Engineer: The target is the chemotaxis protein CheW from a Leptospiraceae bacterium: MRKICTFKVNETSFGIDVLKVLGVLFQTDVVRVPHANKSIQGVILHRGQILTVVDLRKKFEMPDRAPDQKPLHTIVKTKRGLVSFLVDEVGEIQDIQQNTRMEISKQVMGIDSFFVSHSYKINGVLLSIIDAEKIIDMKSELSM

The starting nanobody, numbered sequentially along its chain, is: EVQLVESGGGLVQAGGSLRLSCVASGITDDGVIMAWYRQPPGNERDWVATILLTNTSYADSVKGRFTVSRDNAKNTLYLQMNSLEPEDTATYYCWDRFDDIWGQGTLVTVSS

Here is the predicted structure of the unmutated complex.
């Protein structure tokens, strides 16, 4: 039994192992840092630590959020340190049972399956568990 | 640095209620995950409840009896414990996941 922190990016539901989530921040000022990678929005300072901000809409090649829409910062622990994933909504913490696991094609998922470790169908809703380490892997960003 | 201080423990009869408090100092940030754990005498520390913003989750053994809540203006985490059982006897700790900081704990004893 795994506990999953759920969230939405452009109406699509995703999850992360709650053990990797440290918190969620509202409306934190991002300090822009010039970077070739469009998904990197800059950095935030939180409790004395500098966290890189990755916009999951851009990472997943989704439309930009509306100008008046305020994203949330999901703070995630990775092997390379703490990062912030910008998401549109944070949902409930859910218990996931292995028997709801399924394999889902890229066409149904709507994003590159490289970023997804597992998928589940729960009450008719697809929940894709993202692989935080692959999200921050710069090799995928340099593919041409 | 975050410091956490629990209070509200004590002796209570089975079926009774207690409310524990955990006051956080040195931080005003309300977005981090906090949790309650408990350590029964002679046993390991067990997870009780977690709060992230308004989302809560509970160990099966306490669902429906315990409620975790947060007052961000007071930087205080609460654990309302109802229908207490002798098996709830433990030292209760609050935990800040971001800094991995624990309080010193507050003892709850439930007599039969």
């Amino acid at each position: 039994m795994r506990k999953i922190c759920t969230f939405k990016v452009n109406e699509t539901s995703f999850g992360i192992d709650v053990l990797k989530v440290l918190g969620v921040l509202f409306q934190t000022d991002v300090v822009r840092v010039p970077h070739a990678n469009k998904s990197i929005q800059g950095v935030i300072l939180h409790r004395g630590q500098i966290l890189t901000v990755v916009d999951l809409r851009k990472k997943f090649e989704m439309p930009d959020r509306a100008p008046d829409q305020k994203p949330l910062h999901t703070i995630v622990k990775t092997k390379r340190g703490l990062v912030s994933f910008l998401v549109d909504e944070v949902g409930e913490i859910q218990d996931i049972q292995q028997n709801t696991r399924m394999e889902i094609s890229k066409q149904v998922m709507g994003i590159d399956s490289f970023f997804v470790s597992h998928s589940y169908k729960i009450n008719g809703v697809l929940l894709s568990i993202i692989d935080a380490e692959k999200i921050i892997d710069m090799k995928s960003e340099l593919s041409m | 640095e975050v410091q956490l201080v629990e209070s509200g423990g004590g002796l209570v009869q089975a079926g009774g209620s207690l409310r524990l408090s955990c006051v956080a100092s040195g931080i005003t940030d309300d977005g981090v995950i906090m949790a309650w754990y408990r350590q029964p005498p002679g046993n390991e520390r067990d997870w009780v409840a977690t709060i992230l913003l308004t989302n809560t989750s509970y160990a099966d053994s306490v669902k429906g009896r315990f409620t975790v809540s947060r007052d961000n203006a007071k930087n205080t985490l609460y654990l309302q414990m109802n229908s207490l059982e002798p098996e709830d006897t433990a030292t209760y700790y609050c935990w800040d996941r971001f800094d991995d900081i624990w309080g010193q704990g507050t003892l709850v004893t439930v007599s039969s």

Analyst: All structures and binding effects here are computed, not measured, and may be mistaken.

Engineer: If the binder carries D29N+S57D, does its binding get stronger?

Analyst: Yes, predicted binding strengthens, and this becomes the running best. Binder S57 only grazes target I93, whereas D57 forms a salt bridge with target K3, despite the nearby negative charge of target D95. Binder position 29 gives up packing on target H46 and a salt bridge to target R47. The new charge pair plausibly outweighs that loss, though neither substitution appears alone.

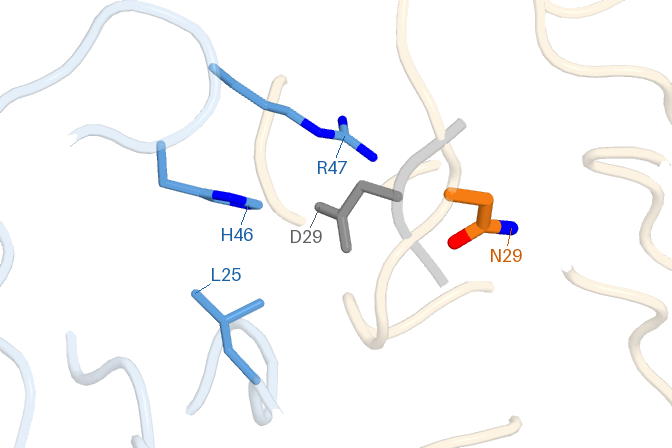
D29N beside target L25, H46 and R47, with the old side chain gray, the new one orange and target residues blue. Throughout, dashed lines are the polar contacts of just the one model drawn; the discussion ignores those that don't recur across predictions.

Engineer: Does N55L+R97N hurt the binder's binding?

Analyst: Yes, it is predicted to hurt badly. In the running best, binder R97 hydrogen-bonds to the backbone of target L19 and V21, and binder N55 to that of target G91. A leucine side chain cannot make such bonds and asparagine lacks arginine's reach, but the variant has no reliable pose to show which matters.

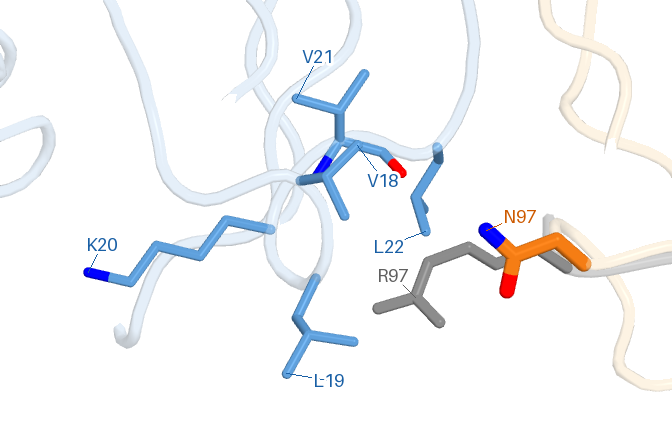
R97N beside the target stretch from V18 to L22.

Engineer: Does I33A+D99Y confer improved recognition of the target?

Analyst: No, modelled recognition worsens. Binder A33 keeps the backbone hydrogen bond with target L22 but loses isoleucine's packing against target V21. Binder Y99 replaces a salt bridge to target R47 with packing and a hydrogen bond to its backbone. Both the reduced hydrophobic contact and the missing charge may contribute.

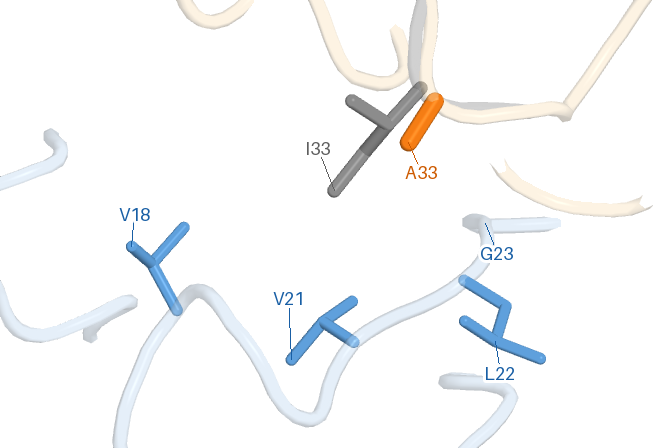
I33A near target V18, V21, L22 and G23.

Engineer: With D30S+D57Y, would binding get stronger?

Analyst: No, it is expected to weaken sharply, and the binder cannot be placed with confidence. Binder D30 only brushes the target in the running best, while D57 pairs with target K3. Replacing D57 with a bulky neutral ring seems the likelier cause, although this step cannot separate the two.

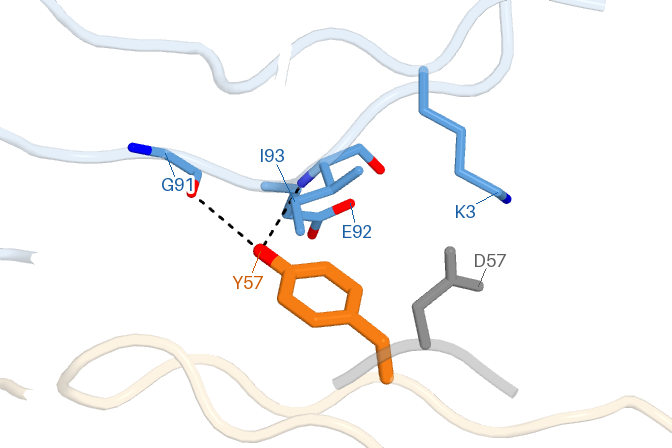
D57Y near target K3, G91, E92 and I93.

Engineer: Does D30E+F98G hurt binding?

Analyst: Yes, predicted binding drops steeply, and no dependable pose emerges. Binder F98, in CDR3, rests against target L22, H46, R47 and L82, and glycine has no side chain to fill that space. This probably matters more than lengthening the acid at binder position 30.

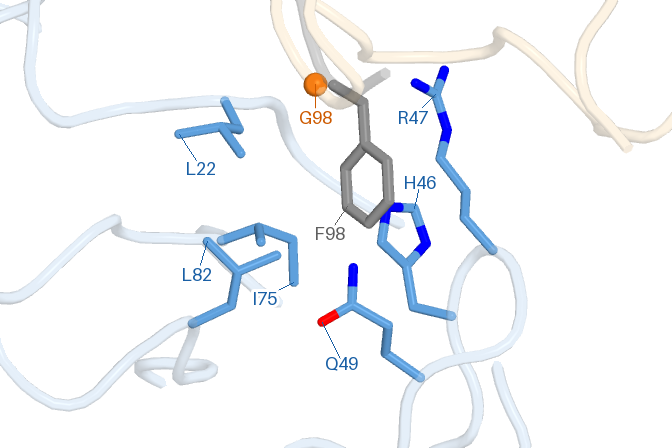
F98G among target L22, H46, R47, I75 and L82.

Engineer: Does I27L+D57N improve recognition?

Analyst: No, computed recognition declines. Binder position 27 skims target R47 with either side chain. Binder N57 resembles aspartate in shape but is uncharged, and it loses the salt bridge and close packing with target K3. That suggests the charge itself matters here.

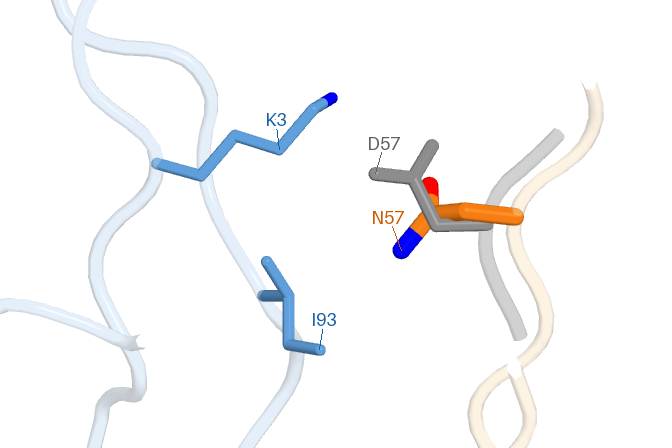
D57N beside target K3 and I93.

Engineer: Would T54R+N55A make binding stronger?

Analyst: Yes, it is predicted to, and both substitutions join the running best. Binder position 54, in CDR2, makes no lasting contact before or after. Binder A55 gives up the hydrogen bond to target G91 but touches target I93 as well as E92, while binder L52 gains contact with target C5 and binder D57 with I93. A small side chain may let the loop settle closer.

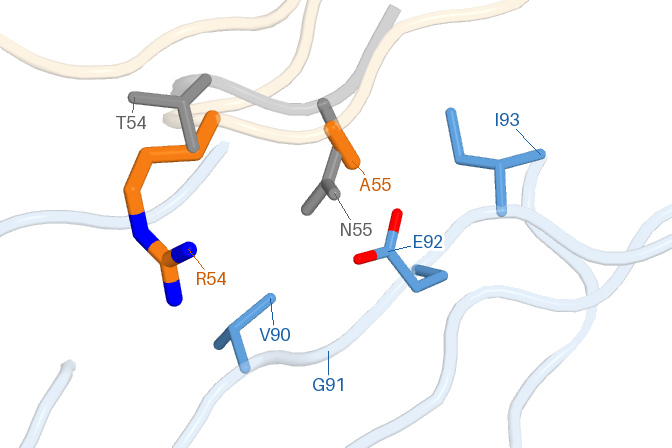
N55A and T54R with the target strand from V90 to I93.

Engineer: Is D30P+V32Y harmful to binding?

Analyst: Yes, modelled binding suffers. Binder V32 packs against target R47, and Y32 adds hydrogen bonds to target H46 and R47. However, binder D30 forms a salt bridge with R47 in the running best, which proline trades for contact with target F26. That loss, or proline's constraint on CDR1, may outweigh the new bonds.

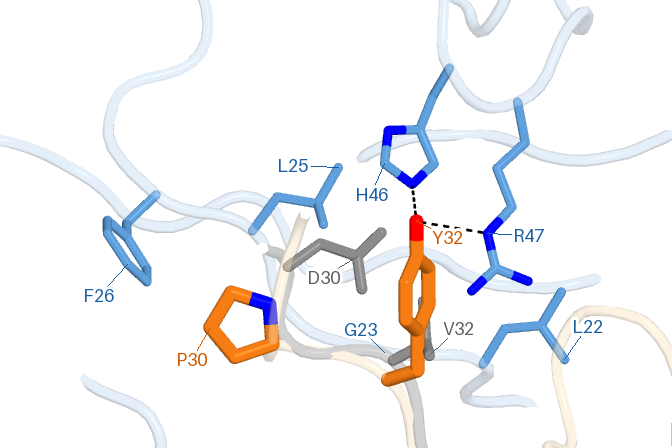
V32Y and D30P near target L25, F26, H46 and R47.

Engineer: Does V32Y+I33L+D96E give better recognition?

Analyst: No, predicted recognition stays about the same, so the running best stands. Binder Y32 again hydrogen-bonds to target H46 and R47. Binder L33 keeps its backbone bond but loses the packing on target V21 and L22, and binder positions 30 and 96 lose their salt bridges to R47. The gains and losses may cancel.

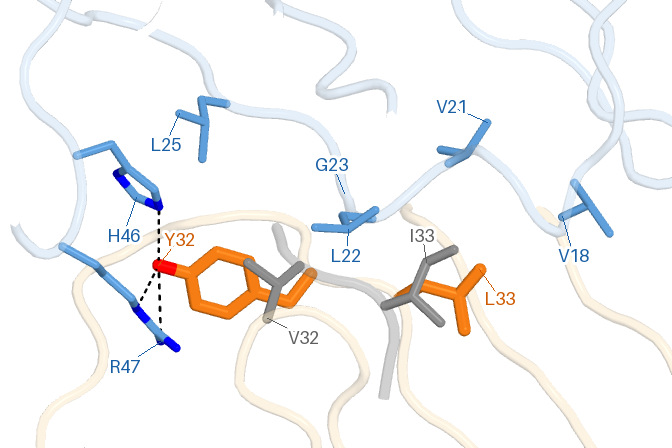
V32Y and I33L near target V21, L22, H46 and R47.

Engineer: If the binder carries I27V+F98V, does it bind more strongly?

Analyst: No, it is expected to bind far more weakly, and its placement becomes uncertain. Binder I27 touches only target R47, whereas binder F98 spans target L22, H46, R47, Q49, I75 and L82. Valine is hydrophobic but probably too short to replace that ring, consistent with the glycine variant.

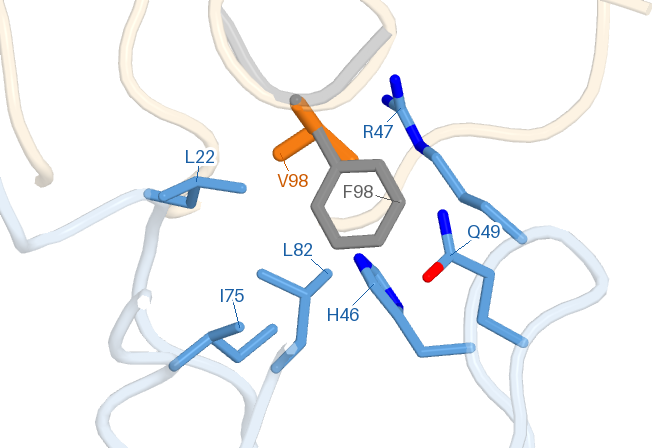
F98V among target L22, H46, R47, Q49, I75 and L82.

Engineer: Does I27T+V32Y+F98W hurt binding?

Analyst: No, it is predicted to help, and all three enter the running best. Binder W98 keeps contact with target L22, H46 and I75 and reaches L25, leaving R47, Q49 and L82. Binder Y32 hydrogen-bonds to H46 and R47, and binder T27 still touches R47. The larger ring and new bonds may together outweigh the salt bridges that binder D30 and D96 lose, but no single substitution can take the credit.

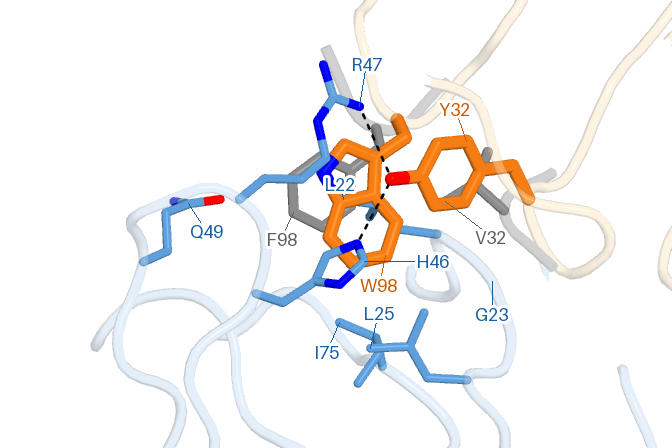
F98W and V32Y near target L22, L25, H46, R47 and I75.

Engineer: Does G31H+R97L confer improved recognition?

Analyst: No, computed recognition is much worse, without a trustworthy pose. In the running best, binder G31 pairs backbone to backbone with target V24, and binder R97 hydrogen-bonds to the backbone of target V18 and V21. Histidine may crowd the first site, and leucine's side chain has no donors for the second.

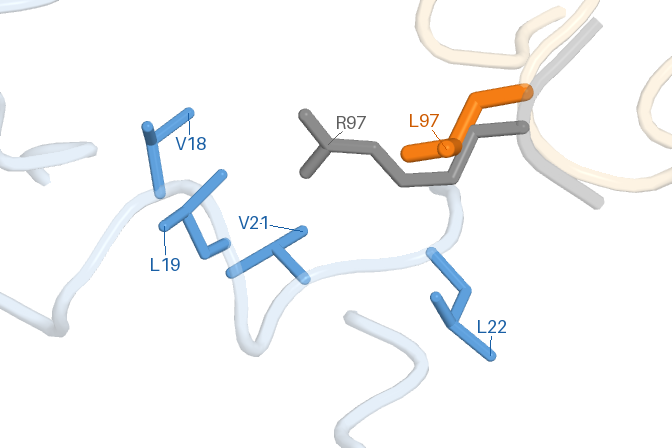
R97L beside target V18, L19, V21 and L22.

Engineer: Would binding get stronger with A55F+W98F?

Analyst: No, predicted binding weakens greatly. Binder F55 touches target G91 and E92, where alanine touches E92 and I93, and nearby binder L52 and L53 lose contact with target G23 and V24, respectively. Binder F98 loses target L25 while regaining R47 and L82. Since earlier running bests accommodate F98, bulk at 55 may be displacing CDR2, though both could contribute.

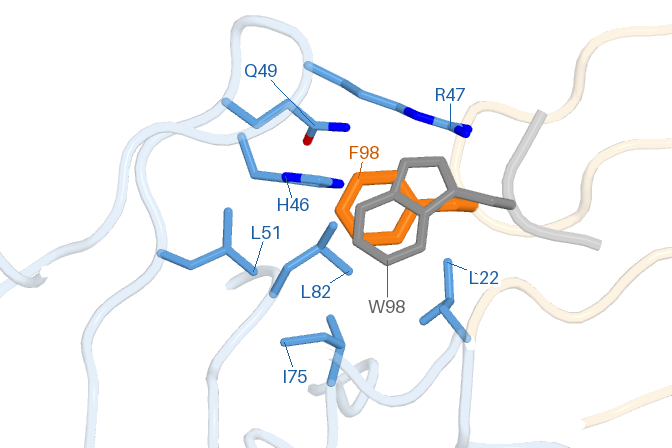
W98F among target L22, H46, R47, I75 and L82.

Engineer: Does A55Q+Y58I hurt binding?

Analyst: Yes, modelled binding falls. Binder position 58 has no consistent target contact either way. Binder Q55, like phenylalanine, exchanges target I93 for G91 while keeping E92. This fits a preference for a small residue, although an indirect effect of Y58I remains possible.

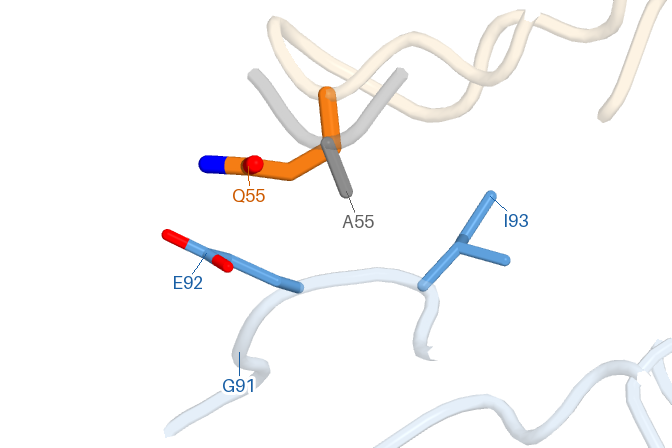
A55Q beside target G91, E92 and I93.

Engineer: Does L52Y+R97S+D99Y improve recognition of the target?

Analyst: No, predicted recognition deteriorates severely, and the binding mode is unresolved. Binder L52 lies against target G23, where tyrosine may not fit. Serine is probably too short for binder R97's bonds to the target backbone, and binder Y99 cannot form a salt bridge with target R47. Any of these could be responsible.

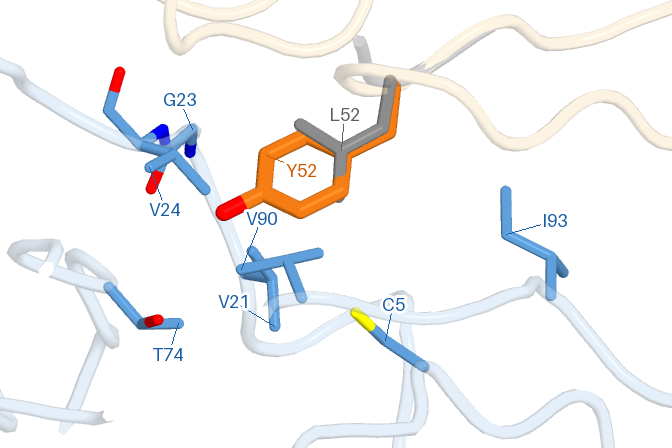
L52Y laid onto the earlier design's pose, near target C5, G23, V24 and V90.

Engineer: With G31V+T56G+W98Y, does binding get stronger?

Analyst: No, it is expected to weaken. Binder Y98 loses tryptophan's contacts with target L25 and I75, touching R47 and L82 instead. Binder V31 keeps the backbone bond to target V24 and adds contact with F26, while binder G56 loses only a glancing touch on target I93. The smaller ring is a plausible cause, as is a more flexible CDR2.

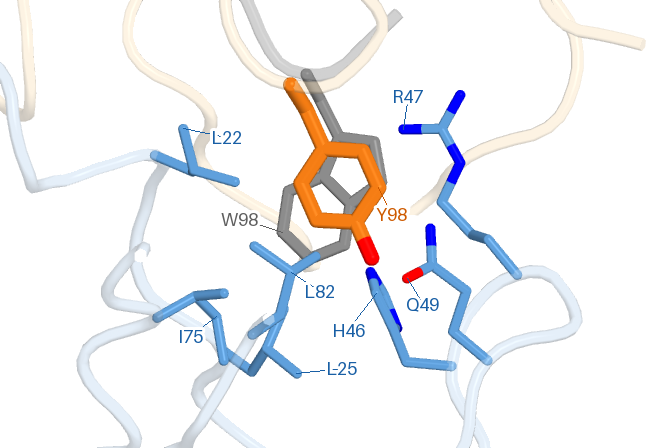
W98Y among target L22, L25, H46, R47, I75 and L82.

Engineer: Which design is best overall?

Analyst: The one carrying I27T+D29N+V32Y+T54R+N55A+S57D+F98W, which has a confidently modelled interface and is predicted to bind far better than the start: EVQLVESGGGLVQAGGSLRLSCVASGTTNDGYIMAWYRQPPGNERDWVATILLRATDYADSVKGRFTVSRDNAKNTLYLQMNSLEPEDTATYYCWDRWDDIWGQGTLVTVSS

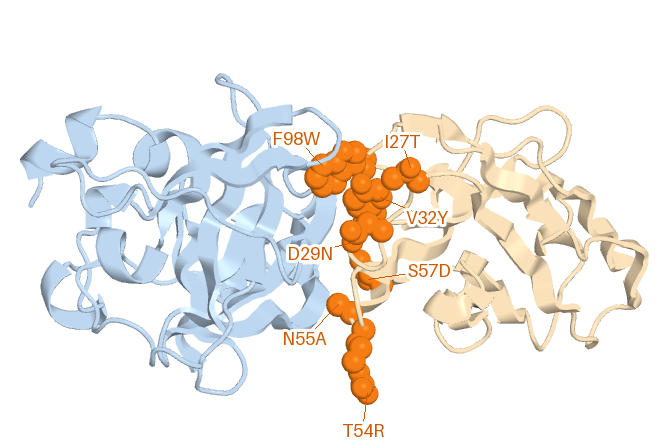
The final complex, with the target pale blue, the binder pale orange and side chains that differ from the start as orange spheres.

Engineer: What does this target want from a binder?

Analyst: The predictions favor a large aromatic at binder position 98, with tryptophan covering target L22, L25, H46 and I75, and an arginine at 97 that reaches the target backbone at V18 and V21. In CDR1, binder G31 and I33 pair with the backbone of target V24 and L22, with isoleucine adding hydrophobic packing, and binder Y32 offers hydrogen bonds to target H46 and R47. Acids at binder 57 and 99 complement target K3 and R47, respectively, and a small residue at binder 55 suits the surface at target E92 and I93.

They disfavor variants that shrink binder 98 or 33, replace R97, neutralize 57 or 99, put bulk at 55 or place proline at 30. Because every step combines substitutions, each of these preferences remains an inference.